# Antibody recognition of a type II PCP domain protein

The target is a type II PCP domain protein from Actinomycetes: MPERDSHDSSTALIEKRVAEIWQDVLGMPDGTCDGTFFQLRGQSISAVRITGRIEDDLGIVVDVGVLFEDPDLAAFTREVLAARGAEGVAAGAGD

The starting antibody Fv, with heavy (HC) and light (LC) chains each numbered sequentially, is: VH: QVQLVQSGAEVKKPGASVKVSCKASGYTYTTRLINWVRQAPGQGLEWMGWIAPRKGTTDYAQKVQGRVTMTADTSTSTAYMDLRSLRSDDTAVYYCARMESRGGVFGLAVWGQGTTVTVSS VL: DIVMTQTPLSLSVTPGQPASISCKSSQSLEDSDGNALLYWYLQKPGQPPQLLIYEVSNLLSGVPDRFSGSGSGTDFTLKISRVEAEDVGIYYCMQLANFRFTFGQGTKVEIK

This is the structural model for those sequences.
């Protein structure tokens, strides 16, 4: 199958961009960025930088509280994709 | 409108436990952190910890680590703070507060009305 | 944990006069870009605290423009250009670094 419902070219762009931001903010000097947000020594300011850059680059508003749940990159990327086009208010949100 | 409504005042003896509730309304509950902050009579504000309601992730202030448990029930949009092995210096007003996480505003902008807990023999 | 120290702890002000409150942290609150998660709250008598200023200098919507915040590194200041009767209460600074919130001791502002 050449494409799937949830993995189109905009999804791939988002996944790539999120990974780049994650690595830039949380990555070690040797390029290592395996692990969860807290394992990578993420802090409150790291969470602001990640979510702010995602909004600036991709137009996606992500609740910073998602990073307080200590996701790894894969889990965080799923949250960004779920937030795509959504506001995070009651109407139409998953909450 | 966003509101946090807390349970009523409690009077407890030393060694007992207290469980304070904080019911949220007016917003989608799941990813917004709930913080607990207490204030002893005539004293300043003391942060106790936060909970991320969806997954139950918590972090507690060192002074109460081991005596406090914070939980959340997303089906009722209610957070709970359970403080055990009470001492007289736990007498305080206990607040819940929602962390803001959008629009560049980080902080505790929405607060509950407070719950007075009195610990006396 | 980061210790926040406020001075003065009490301030008595003639109506219409300025007030200034200092908040110092035990370590820098800035990231490499100069951003700091430093907040100011007012607790009026018998009320829960209310947020006035977020991220050092940004006024929350609805807060009068006579309030201002400034500072960098370890030194931060809240100013009230002309104190009014409704400004009475206890002012707290708070920091949010490392997801562990700490408050200053509070500054009680009274009208004289």

All structures and changes in binding here are predictions, not measurements.

Round 1. HC L33I/F106R and LC N35D alter a leucine resting on target F68, a phenylalanine against target V48 and V64, and an asparagine grazing target I45. The predicted hold is looser than that of the starting design, which remains the running best. The pose shifts, and although HC I33 reaches target G65 and F68, HC R106 finds no steady partner. A charged side chain probably suits the two valines poorly.

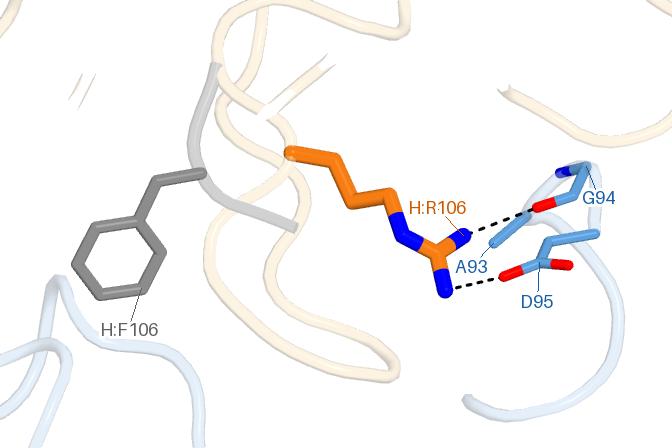
HC F106R near target A93, G94 and D95, with the old side chain overlaid in gray, the new in orange and target residues in blue. Each close-up shows one of several predicted models, with close polar atoms joined by dashes; the description keeps to bonds found in a majority of the models.

Round 2. HC R102N and LC N98D replace an arginine lying against target V61 and an asparagine brushing target Q43 and S44. The variant is predicted to perform worse than the running best and is dropped. No reliable pose emerges, so contacts cannot explain the loss.

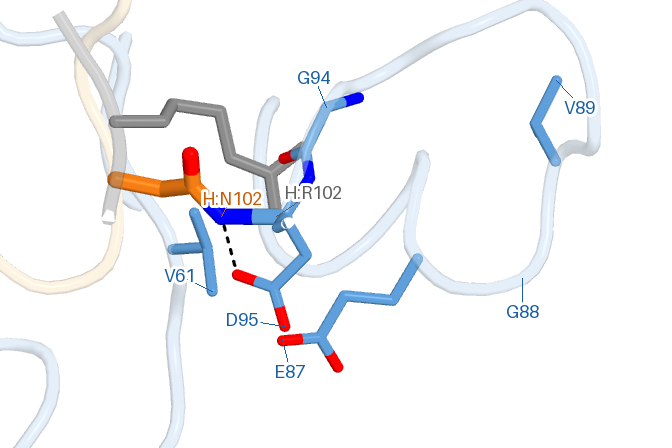
HC R102N with target V61, E87, V89 and D95.

Round 3. HC P53I/E100G/F106H changes two residues without steady contacts and the phenylalanine on target V48 and V64. The computed effect on binding is about neutral, and the running best stands. In a shifted pose, HC S101 gains a backbone hydrogen bond to target D95, while HC T31 and R32 lose their bonds to target D63. Gains and losses may roughly cancel.

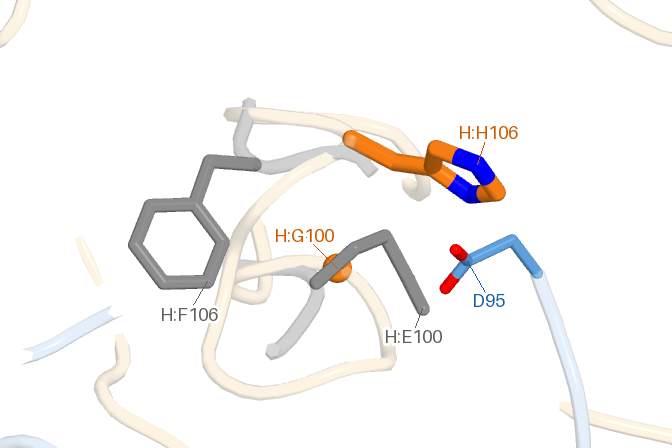
HC E100G/F106H beside target D95, with the old binder overlaid on the new pose.

Round 4. LC L37W/L96R replaces one leucine covering target S44 and I45 and another that makes a backbone hydrogen bond to S44. The modelled hold is far looser, and both mutations are discarded. The pose is uncertain, but two larger side chains could crowd this part of the target helix.

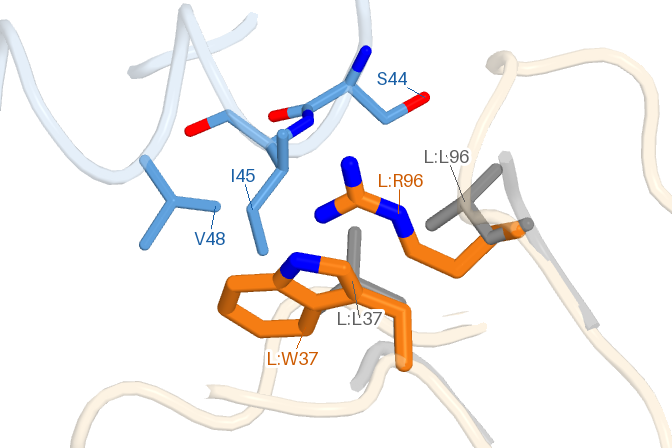
LC L37W/L96R laid onto the earlier pose, with target S44, I45 and V48.

Round 5. HC L33W and LC D33Y put aromatic rings in place of the leucine on target F68 and an aspartate just reaching target R49. The variant is expected to perform worse than the running best and is set aside. It cannot be placed with confidence, so crowding at target F68 is only a conjecture.

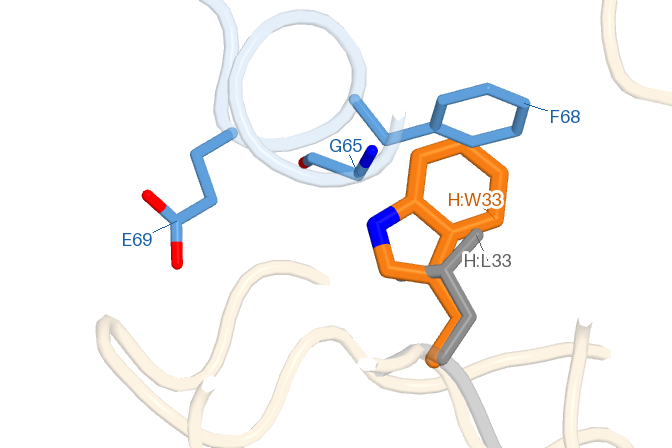
HC L33W laid onto the earlier pose, with target G65, F68 and E69.

Round 6. HC P53I/F106H changes a proline with no steady contact and the phenylalanine on target V48 and V64. The predicted effect is favorable, making this the running best. HC H106 keeps the contact with target V48, while HC R32 settles against target G65 and V66 and moves its salt bridge from D63 to E69. This rearrangement may underlie the gain, though neither mutation can be credited alone. Comparison with round 3 suggests that HC E100G is costly in this background.

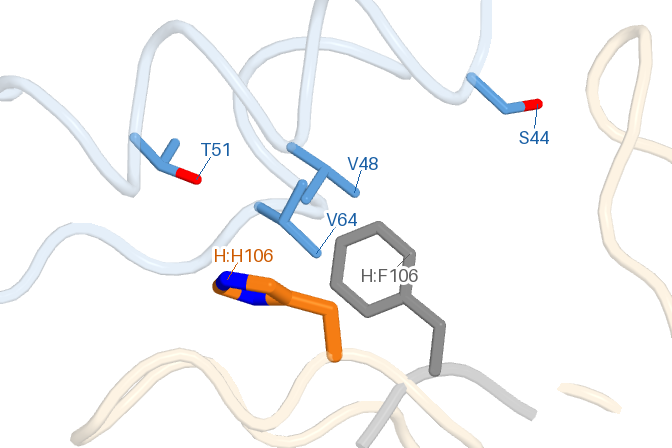
HC F106H among target S44, V48, T51 and V64.

Round 7. HC T31I/V105I and LC D33E alter a threonine grazing target D63, a valine without a steady partner and an aspartate paired with target R49. The predicted hold stays about as it was, and nothing is kept. The glutamate preserves the salt bridge and neither isoleucine engages the target, which plausibly explains the tie.

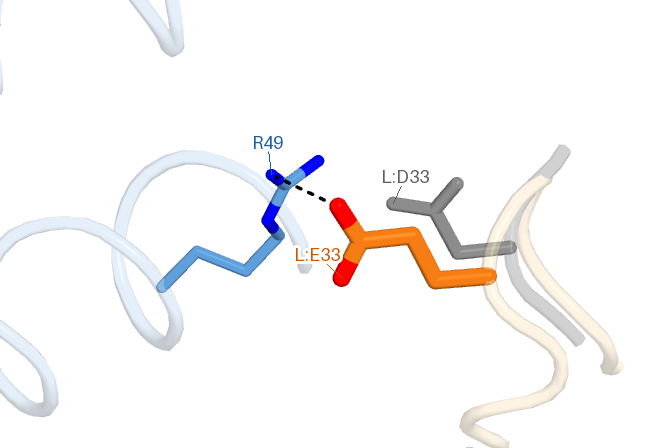
LC D33E beside target R49.

Round 8. HC T31K/R54Y and LC D31L replace the threonine near target D63, an arginine touching target E69 and paired with E79, and an aspartate touching target I45 and paired with R49. The variant performs far worse in prediction and is dropped. HC Y54 makes a backbone hydrogen bond to target E69 and LC L31 still meets target I45, but both salt bridges disappear and HC H106 leaves target V48. These losses together are the likely cost.

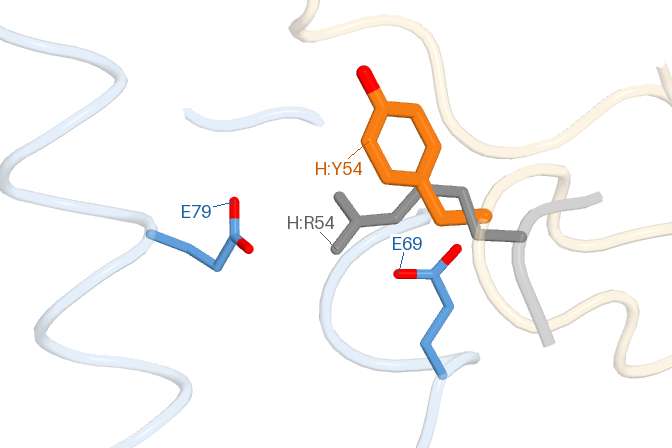
HC R54Y with target E69 and E79.

Round 9. HC H106T and LC A36M change the histidine on target V48 and an alanine with no lasting contact. The computed effect is roughly neutral, leaving the running best in place. The antibody adopts a different pose, with HC T106 against target I45, so the tie need not mean that threonine does the histidine's job.

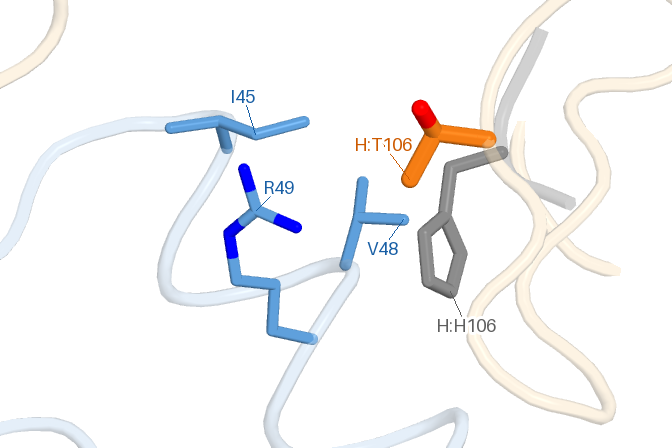
HC H106T with target I45, V48 and R49, the old binder overlaid on the new pose.

Round 10. HC A52K/R54K/S101N alters an alanine grazing target E69, the arginine on target E69 and E79, and a serine that touches target D63 and hydrogen-bonds to the V64 backbone. The predicted hold is far looser, and the set is rejected. The pose shifts: HC K52 meets target D63 and G65, and HC N101 moves to target V48 and T51. HC R32 loses target D63, G65 and V66, perhaps displaced by the lysine at HC 52.

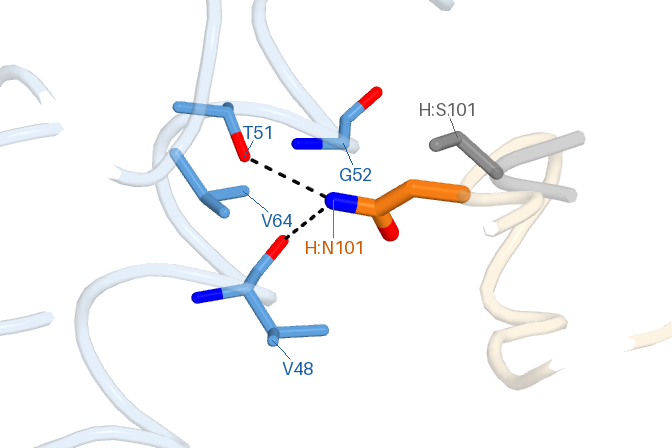
HC S101N with target V48, T51, G52 and V64, the old binder overlaid on the new pose.

Round 11. HC R98G/S101R/R102K replaces an arginine brushing target D63, the serine bonded to target V64 and the arginine on target V61. The variant is predicted to perform far worse and is discarded. HC R101 now lies on target V61, which HC K102 only skims, and HC G98 has no steady contact. The loop probably loses its fit along target D63 and V64.

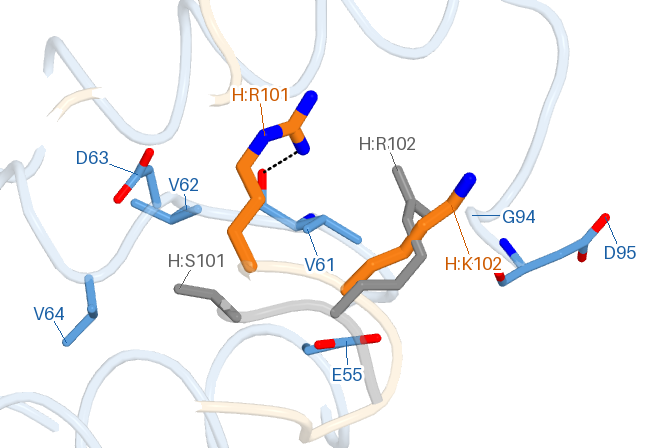
HC S101R/R102K with target E55, V61, D63 and V64.

Round 12. HC R102Y and LC A36S change the arginine on target V61 and an alanine lacking a steady partner. The computed effect is strongly unfavorable, and neither is kept. The tyrosine still touches target V61, HC S101 gains contacts, and HC V105 replaces HC H106 on target V48. These contacts do not explain so large a loss.

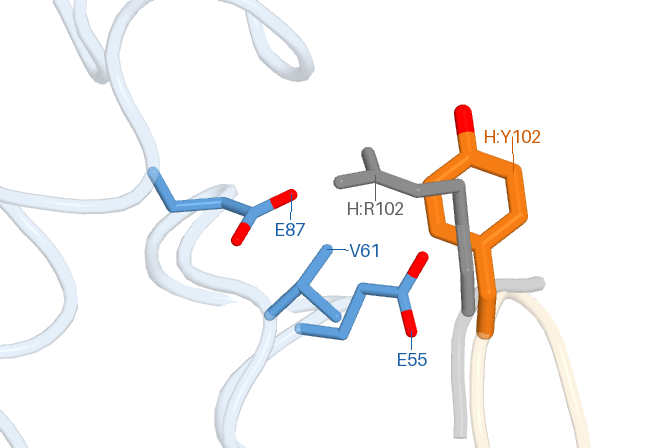
HC R102Y with target E55, V61 and E87.

Round 13. HC T31I and LC L29Y/N35D alter the threonine near target D63, a leucine with no steady contact and the asparagine grazing target I45. The predicted hold is tighter, and all three enter the running best. LC D35 and LC E55 form salt bridges with target R49 as LC D33 lets go, and HC G104 gains a backbone hydrogen bond to target E55. The new polar contacts may supply the gain, but no single mutation is isolated.

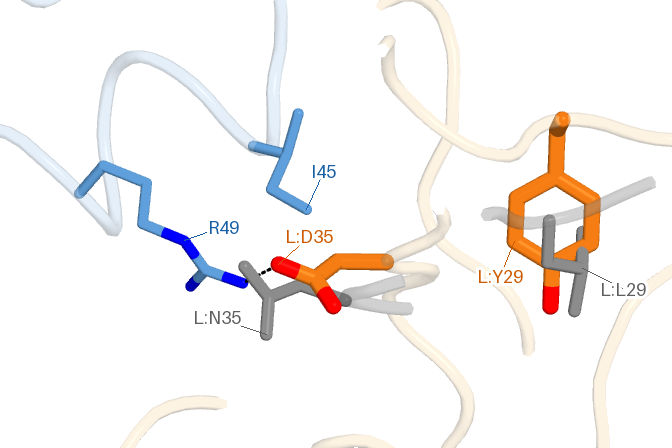
LC L29Y/N35D with target I45 and R49.

Round 14. HC R32F/H106W and LC N98F replace an arginine spanning target D63, G65, V66, E69 and E79, the histidine on target V48, and an asparagine with a backbone hydrogen bond to target S44. The variant is expected to perform worse and is dropped. HC W106 contacts target A47, V48, T51, V64 and F68, and LC F98 keeps the backbone bond, but HC F32 merely grazes target D63. Losing the arginine's reach and charge may outweigh the added packing.

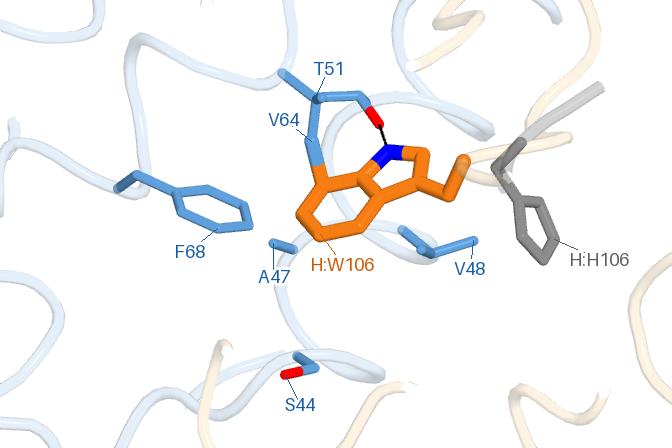
HC H106W among target A47, V48, T51, V64 and F68.

Round 15. HC I31T/E100D/H106Y changes residues lightly touching target D63 and V64, along with the histidine on target V48. The predicted effect is strongly unfavorable, so the running best stands. HC T31 meets target V61, but HC D100 and Y106 find no steady partners. The HC R98 salt bridge to target D63 and the HC G104 bond to target E55 vanish, suggesting a disturbed CDR-H3 loop.

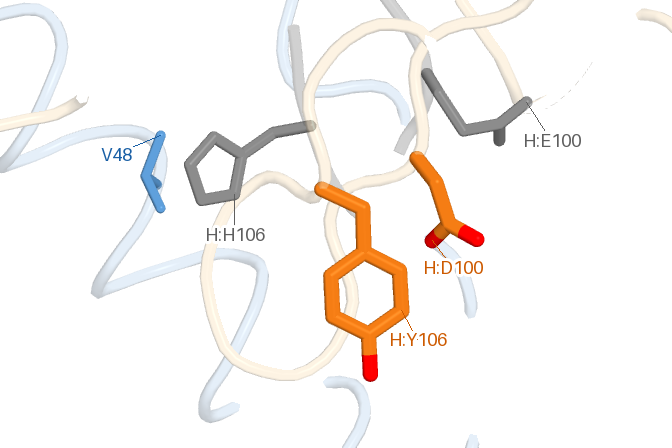
HC E100D/H106Y with target V48.

Round 16. HC R54P/E100G and LC D35N replace the arginine paired with target E79, a glutamate brushing target V64 and the aspartate paired with target R49. The modelled hold is tighter, and this becomes the running best. The new residues touch the target only lightly, and HC S101 loses target D63 and V64, but HC K55 gains a backbone hydrogen bond to target E69. Proline may stiffen CDR-H2 in a useful shape, though the contacts explain the gain poorly.

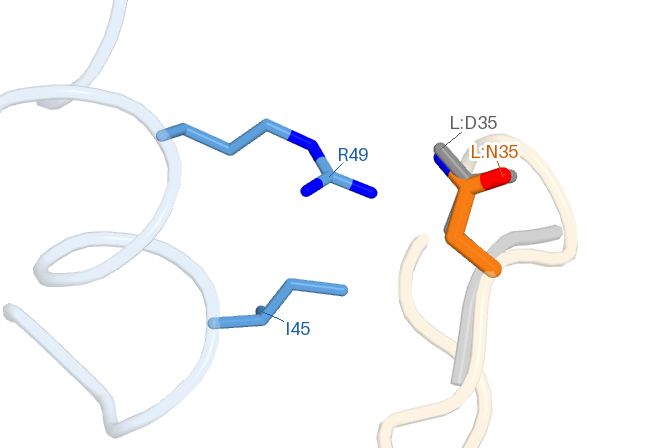
LC D35N with target I45 and R49.

Round 17. HC R32S and LC L37F alter the arginine across target D63, G65, V66 and E79 and the leucine on target S44, I45 and V48. The variant is predicted to perform far worse and is set aside. In a shifted pose, HC S32 retains only target D63 and LC F37 loses target S44. New bonds from HC G56 and T57 to target E69 apparently cannot compensate.

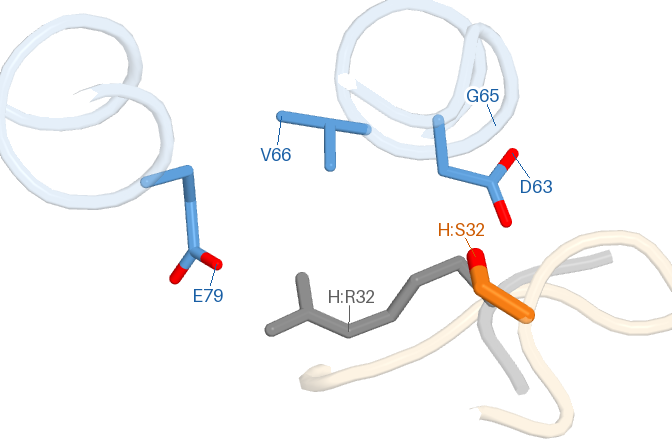
HC R32S with target D63, G65, V66 and E79.

Round 18. HC I31T/I53P/G100D replaces an isoleucine grazing target D63, another with a backbone hydrogen bond to target E69, and a glycine near target D95. The computed effect is strongly unfavorable, and none is kept. No new residue makes a steady contact, HC K55 loses its backbone bond to target E69, and HC R98 loses its salt bridge to target D63. Proline may reshape CDR-H2, while aspartate may compete for HC R98.

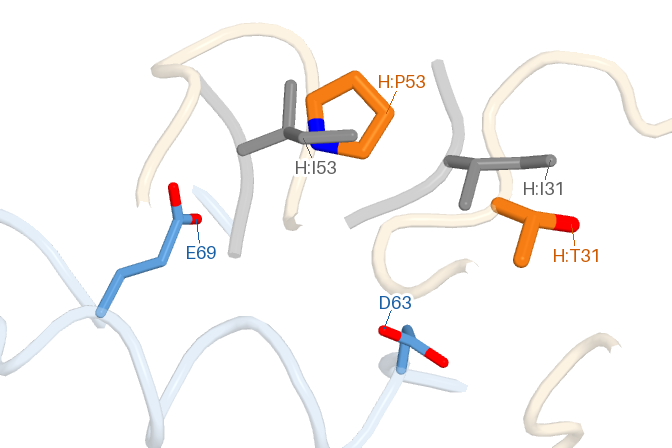
HC I31T/I53P with target D63 and E69.

The best design overall comes from round 16, carries HC T31I/P53I/R54P/E100G/F106H and LC L29Y, and is predicted to bind far better than the start: VH: QVQLVQSGAEVKKPGASVKVSCKASGYTYTIRLINWVRQAPGQGLEWMGWIAIPKGTTDYAQKVQGRVTMTADTSTSTAYMDLRSLRSDDTAVYYCARMGSRGGVHGLAVWGQGTTVTVSS VL: DIVMTQTPLSLSVTPGQPASISCKSSQSYEDSDGNALLYWYLQKPGQPPQLLIYEVSNLLSGVPDRFSGSGSGTDFTLKISRVEAEDVGIYYCMQLANFRFTFGQGTKVEIK

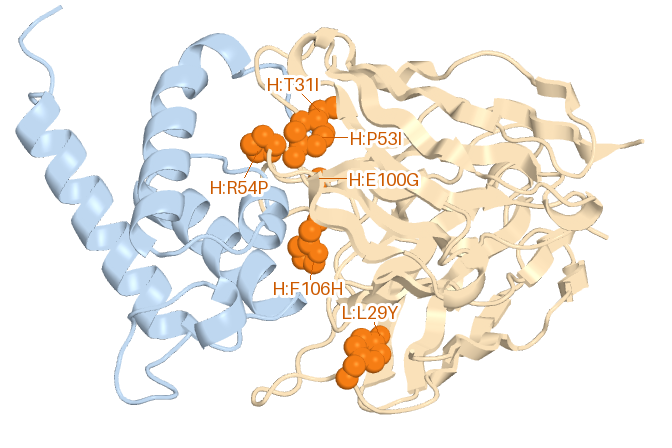
The final complex, with the target pale blue, the binder pale orange and side chains that differ from the start as orange spheres.

The predictions favor a binder that covers the target's nonpolar patches without added bulk. LC L37 lies on target S44, I45 and V48, while HC L33, HC W50 and LC F99 surround target F68. Histidine at HC 106 suits target V48; threonine is tolerated in another pose, whereas arginine, tryptophan and tyrosine appear only in losing variants.

Around this core, the predictions favor arginines at HC 32 and 98 facing the target's acidic D63, E79 and D95, an acidic LC residue for target R49, and backbone hydrogen bonds to target S44, E55 and E69. The salt bridges from HC 54 and LC 35 can be spared. They disfavor replacing HC R32, L33, S101 or R102, putting an aromatic ring at LC 37, and combining HC T31 with HC D100, although each warning rests on mutations made in combination.